# A nanobody against the helices and adjoining loop of PqqD

The nanobody covers a patch of pyrroloquinoline quinone biosynthesis protein PqqD where helices meet an extended loop. The helices offer hydrophobic side chains bordered by charged ones, and the loop offers exposed backbone. All structures and outcomes here are model predictions, and experiments could show something different.

Target: MKSKVNFDAAYIPSEDLVCREIEGELIIVPLVAGMGDIEDELFTLNETGRAVWAKLDGKKSLKAVTEELSAEYEAPPDEIKRDVIGLAEELLKRKMIVEASKK

Starting nanobody: EVQLLESGGGEVQPGGSLRLSCAASGFTIGLYTTSWYRQAPGKQREWVSHIKSNGITDYAESVKGRFTISRDNAKNTLYLQMSSLRAEDTAVYYCARRNRFASGGLLVWGQGTLVTVKP

Predicted complex (target, then binder):
């Protein structure tokens, strides 16, 4: 079953992974079985994705993250939102992020 | 909702040609890196080709000179023109879209279309 994200919720990286920054990109390495991509593809975020990852601090909602990115980039706001939701859903499906808190 | 729908697969003789299509909905295809992968029976899915948002293309060595990736932004459709087909090209072909924040992984997949090269 695919996991949907809550746009009004905050998310934080799982404690069960290691991240390595190489040339401004972020490589994400799962430490536990059952995390990550079954197809063996290496998980890398580009420089912009690394910046988004840094904003997933368990305090900012995905809505707040999207608003900050919209202020920083000249892309259409609806596409930024779709990409943030899409990234968060793929990370949640792979257990690389978790919902941090409910009110 | 992001959807990718492949078509154009079928049976073809060695040396033949086939054109695969991937209709995209829920996103603007020209703003993303989109790609073709394939999976032969009993093998892992392998990358075939991609086209980046800026139009730069690249190919797996095994298909260079025989396959051409392209897109039609007005139709929101990705293509793979395959020629000089060989038995080893038999596979289910998938189109995929990479999240704009990723440089590896994080692909959304279509359901695939079967290409069979019969001797």

Numbering runs sequentially along each chain, not by an antibody scheme. The binder's CDR3 makes most of the starting contacts, following target residues L42 to N46 and reaching across to the helices, while CDR1 meets target E79 and D83. Each trial is made on the running best, initially this design.

## The hydrophobic patch and the target loop

As for F101T, the binder ends up with far worse predicted binding. In CDR3, F101 lies against target T48, G49, V52, D83, V84 and L87, and its backbone pairs with that of target N46. Threonine is probably too small and polar to fill this space, and the variant cannot be placed reliably.

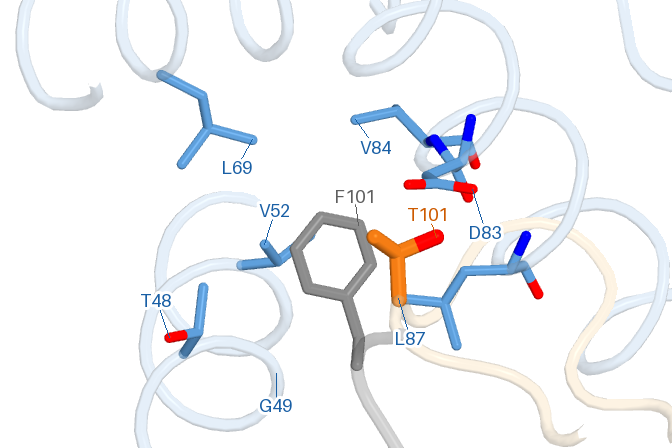
F101T overlaid on the earlier pose, with the old side chain gray, the new one orange and target residues, including V52, V84 and L87, blue. These views use one predicted model apiece and draw its polar contacts as dashes; the text goes by what most predictions agree on, which may be fewer bonds.

Adding G105Y to the binder should make binding weaker. This CDR3 glycine forms a main-chain hydrogen bond with target L42. A bulky ring may be awkward so close to the loop, although the variant's position is too uncertain to show it.

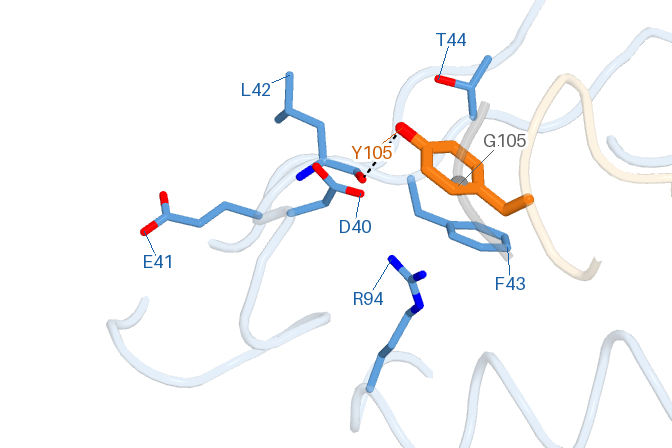
G105Y beside target L42, F43 and T44.

## The charged rim

The G26W+T28H+R100D+L106Q variant looks, in the model, like a far worse binder than the running best. Before the swaps, binder G26 grazes target R82, binder T28 hydrogen-bonds to target E79, and binder L106 rests on target E90 and R94. Binder R100 forms salt bridges with target E79 and D83, which could repel an aspartate. No dependable complex emerges, and the swaps cannot be judged separately.

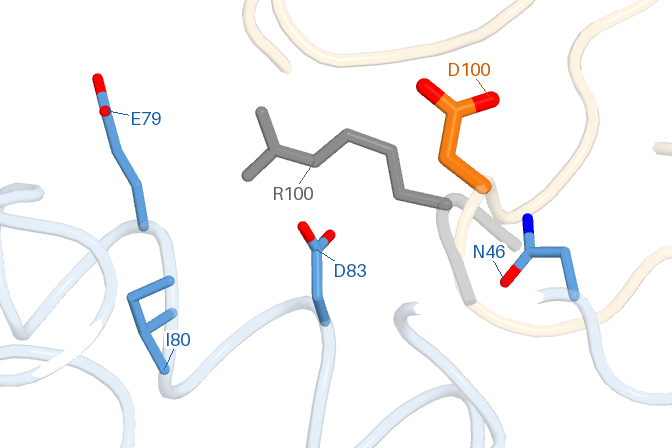
R100D with target N46, E79, I80 and D83.

One would expect the T28N variant to bind about as tightly as the running best. The CDR1 hydrogen bond to target E79 goes, and asparagine finds no lasting contact to replace it, so that bond seems to contribute little. The starting design stays.

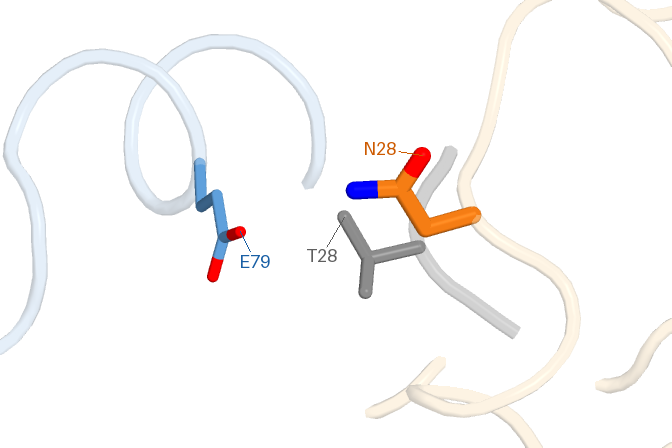
T28N beside target E79.

Consider N99F+R100N+G105H+L106M. Relative to the running best, predicted affinity is sharply lowered. Binder N99 had hydrogen-bonded to the backbone of target D83 and leaned on target L87. Phenylalanine has no polar side chain for that bond, and asparagine at 100 cannot form salt bridges. These losses may matter, but so may the other swaps, and there is no trustworthy structure to consult.

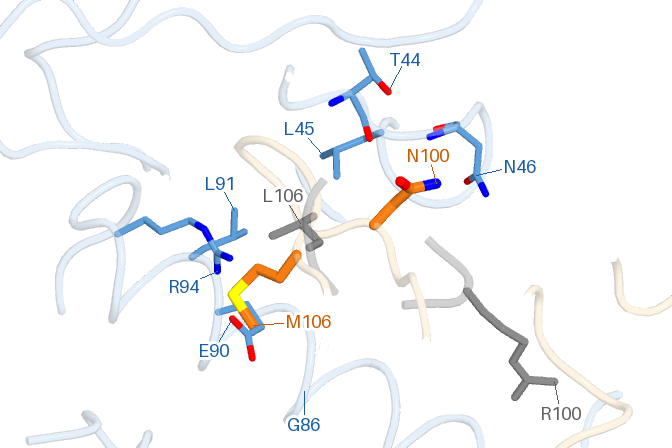
R100N and L106M overlaid on the earlier pose, near target N46, E90 and R94.

## Along CDR3 and its flanks

As for R100L+A102S+S103Y+L107S, the binder is predicted to end up binding much worse. Binder A102 and L107 only brush the target, but S103 hydrogen-bonds to target E25 and pairs its backbone with target T44. Tyrosine may not fit where serine does, and the arginine's salt bridges go too. With the binding mode unresolved, the cause stays open.

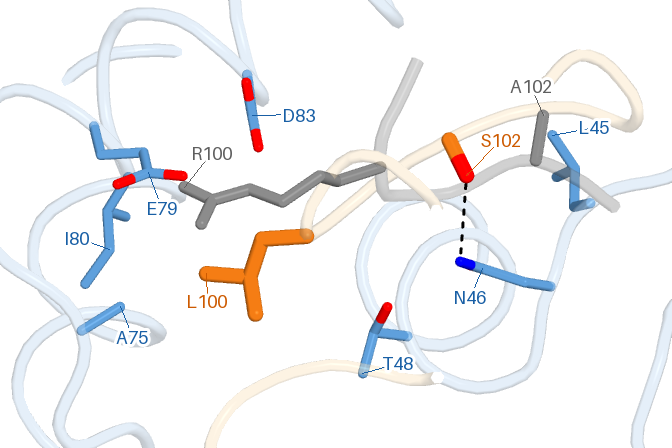
R100L and A102S with target L45, N46, I80 and D83.

Adding V108Y should make binding little different. At the end of CDR3, valine skims target E90 and tyrosine skims target G86. The extra bulk apparently finds little to hold, and the swap is not kept.

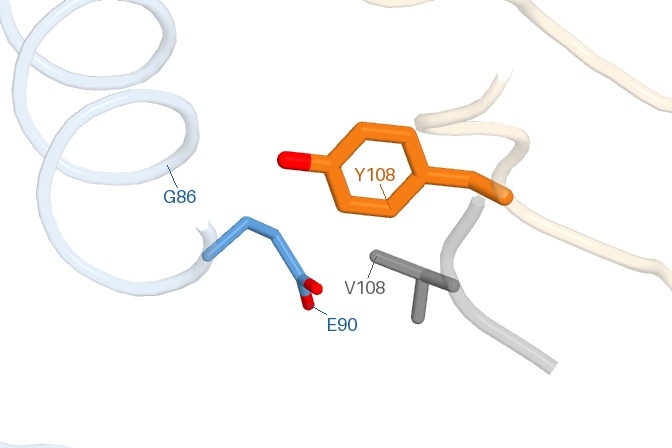
V108Y near target G86 and E90.

The modelled L31H+N99D+F101P+S103L variant looks like a much poorer binder than the running best. Binder L31 in CDR1 hardly reaches target E79, but the other positions are well engaged. Proline at 101 removes both the aromatic ring and the backbone NH, while leucine at 103 has no hydroxyl for target E25. Either could help explain why no convincing complex forms.

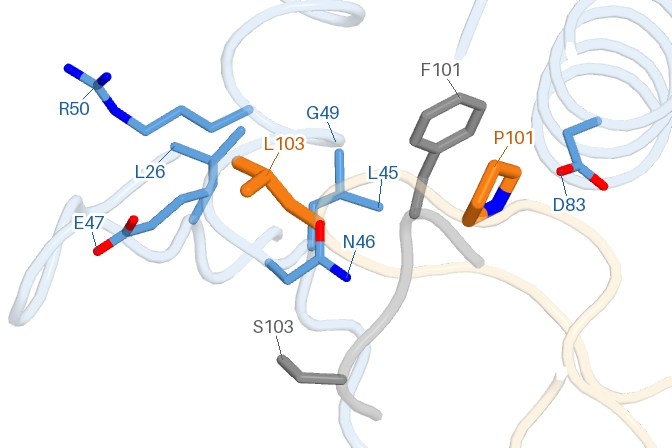
S103L and F101P overlaid on the earlier pose, near target L45, N46 and G49.

One would expect R100Y+S103T+G104L+L106Y to bind more weakly than the running best. Binder S103 and G104 both make main-chain hydrogen bonds with target T44, and larger side chains might disturb that arrangement while the salt bridges from 100 are lost. The new contacts are too uncertain to tell.

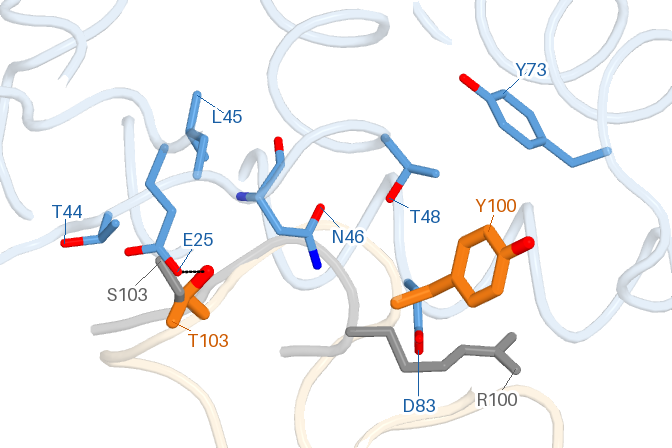
R100Y and S103T with target E25, T44, N46 and D83.

Consider A102T. Relative to the running best, computed affinity is raised. Alanine makes only glancing contact with target T44, L45 and N46, whereas threonine packs against target F43. Its branched side chain probably covers hydrophobic surface that alanine cannot reach. Made alone, this swap can take the credit, and it joins the running best.

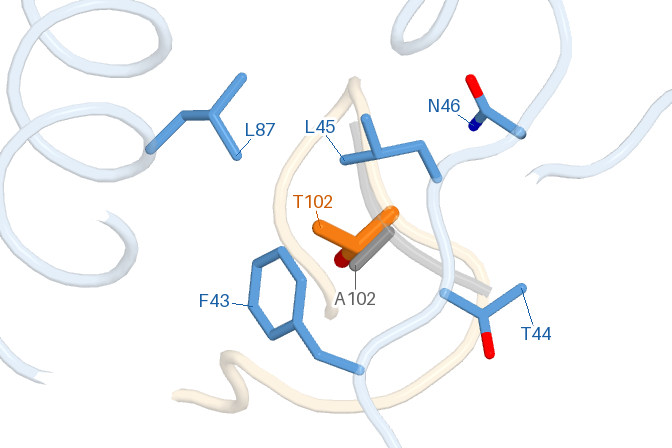
A102T with target F43, T44, L45 and N46.

## Between the loop and the acidic helix

As for R100H+S103G+L106K+L107I, modelled binding ends up far worse. Histidine is a doubtful substitute in the salt bridges, and glycine has no side chain to offer target E25. Lysine puts a charge where binder L106 now rests against target L87 and E90, while binder L107 has no stable contact to lose. The variant has no clear placement, so these remain possible causes.

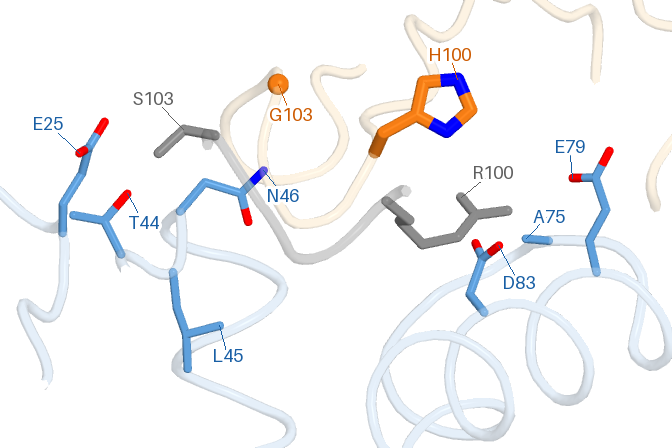
R100H and S103G with target E25, T44, E79 and D83.

Adding R98N+R100L+G104N+G105L should make binding tighter. Binder L100 gives up the salt bridges but packs against target I80 and D83, and its backbone hydrogen-bonds to target N46, T48 and D83. Position 105, by now only loosely touching the loop, gains a leucine that settles on target F43. Binder N104 loses the glycine's backbone pairing with target T44, and position 98 has no steady contact either way.

Elsewhere, binder N99 and S103 gain packing on target D83 and T44 respectively, binder Y32 lets go of target D83, and binder R97 approaches the like-charged target R82. The added packing plausibly outweighs the polar losses, though no swap is isolated. All four are carried forward, including R100L, which fared badly in different company.

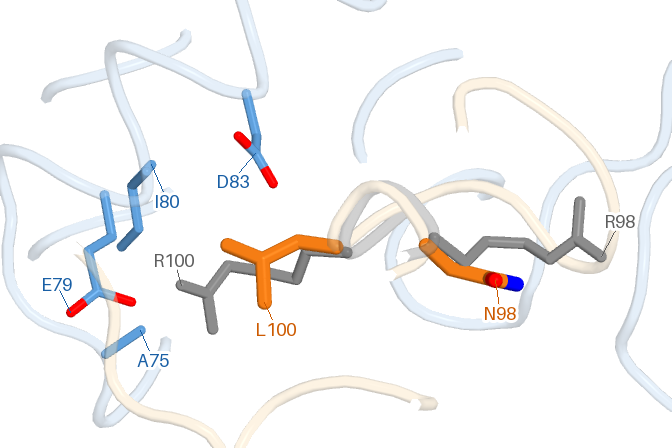
R100L and R98N with target A75, E79, I80 and D83.

## The centre of the site and its edges

The N99R+F101Y variant looks, by prediction, like a far worse binder than the running best. Binder N99 sits against target D83 and bonds to its backbone, while F101 still fills the hydrophobic patch. Tyrosine could bury an unpartnered hydroxyl, or arginine could be too long for the asparagine's place. No reliable structure distinguishes these ideas.

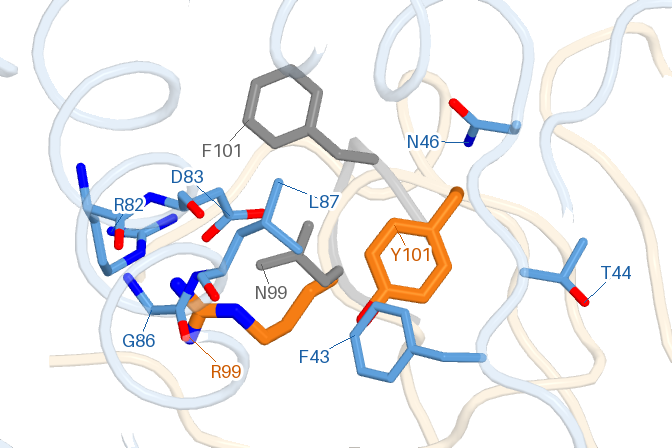
F101Y and N99R overlaid on the earlier pose, near target N46, R82, D83 and L87.

One would expect F27L+F101H+L105Y+L106I to bind much more weakly than the running best. Binder F27 in CDR1 is marginal, just reaching target E79 and R82, and the swaps at 105 and 106 reshape side chains lying on target F43, L87 and E90. The complex is poorly defined, but a polar histidine in the hydrophobic patch is a likely suspect, since the other replacements of F101 also accompany large predicted losses.

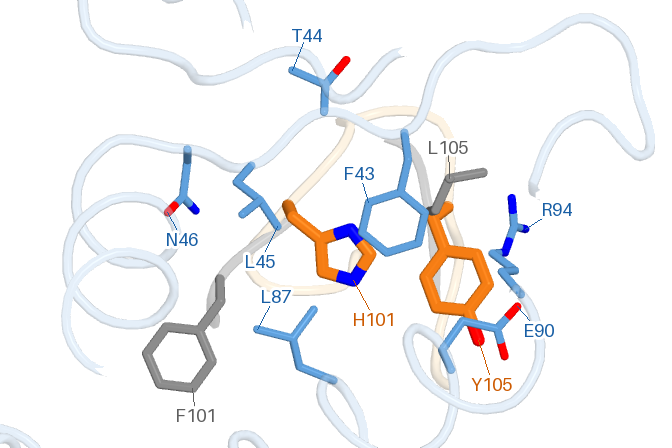
F101H and L105Y overlaid on the earlier pose, near target F43, N46 and L87.

Consider Y32L+L100D+L105N+L106E. Expected affinity falls far below that of the running best. The CDR1 swap removes the hydroxyl of Y32, a residue now hydrogen-bonded to target E79, and the CDR3 packing leucines turn polar. The new carboxylates would lie near target D83 and E90, so repulsion and lost packing are plausible, though the variant cannot be positioned with confidence.

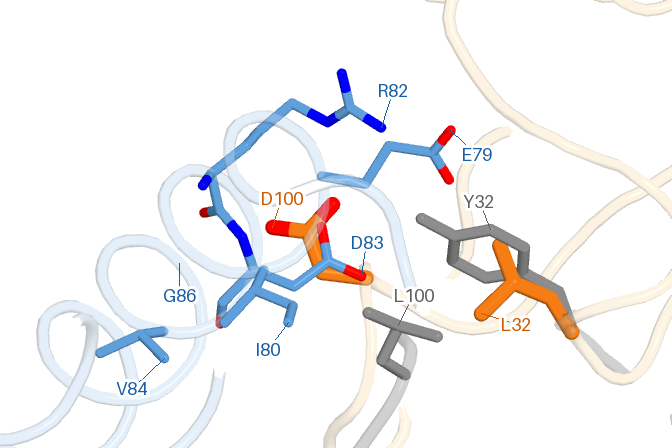
L100D and Y32L overlaid on the earlier pose, near target E79, I80 and D83.

As for L106P+L107V, the binder ends up with better predicted binding. Proline gives up the leucine's packing on target L87 and E90, position 107 still has no lasting contact, and binder L100 loses its backbone bond to target T48. The contacts do not explain the gain. Proline may stiffen CDR3 in a useful shape, but that is conjecture, and both swaps are kept together.

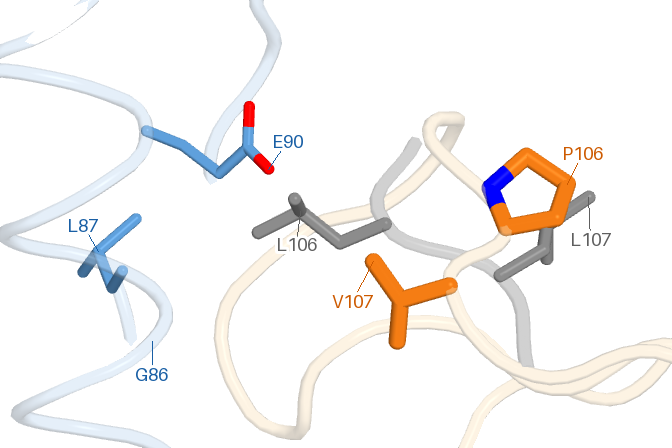
L106P and L107V near target G86, L87 and E90.

## The assembled interface

The best design overall carries R98N+R100L+A102T+G104N+G105L+L106P+L107V. It is predicted to bind far better than the start, through a confidently modelled interface.

Final nanobody: EVQLLESGGGEVQPGGSLRLSCAASGFTIGLYTTSWYRQAPGKQREWVSHIKSNGITDYAESVKGRFTISRDNAKNTLYLQMSSLRAEDTAVYYCARNNLFTSNLPVVWGQGTLVTVKP

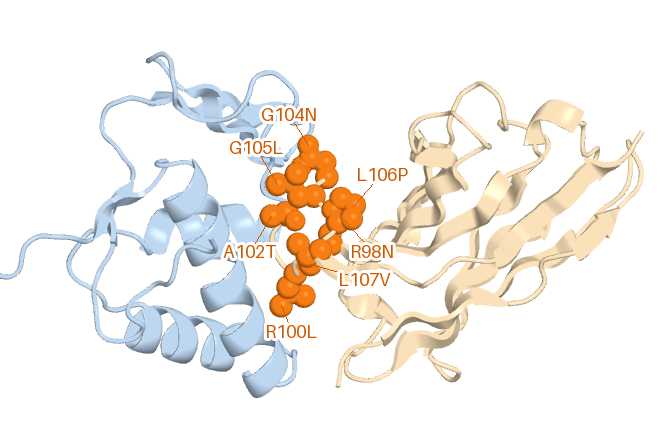
The final complex, with the target pale blue, the binder pale orange and side chains that differ from the start as orange spheres.

In this complex, binder N104 does hydrogen-bond to target L42 and T44. Binder K52 in CDR2 forms a salt bridge with target E25, as binder R97 does with target D83, despite staying near target R82. In CDR1, T28 and Y32 bond to target E79, and L31 rests on target A75.

The predictions favor a binder that anchors phenylalanine at 101 between the target's helices and runs its CDR3 backbone along the neighbouring loop. They favor threonine at 102 against target F43 and, as part of a combination, leucine at 105 on the same residue, leucine at 100 against target I80 and asparagine at 104. Small hydrogen-bonding side chains, asparagine at 99 and serine at 103, appear worth keeping, although they are only ever changed alongside other positions. Proline and valine are favored as a pair at 106 and 107, whereas salt bridges from 100 and the side-chain bond from 28 seem dispensable.

The predictions disfavor replacing binder F101 and putting tyrosine at 105. More tentatively, since the evidence comes from combined swaps, they also argue against bulky side chains at 99 or 103 and acidic ones facing target E79, D83 and E90.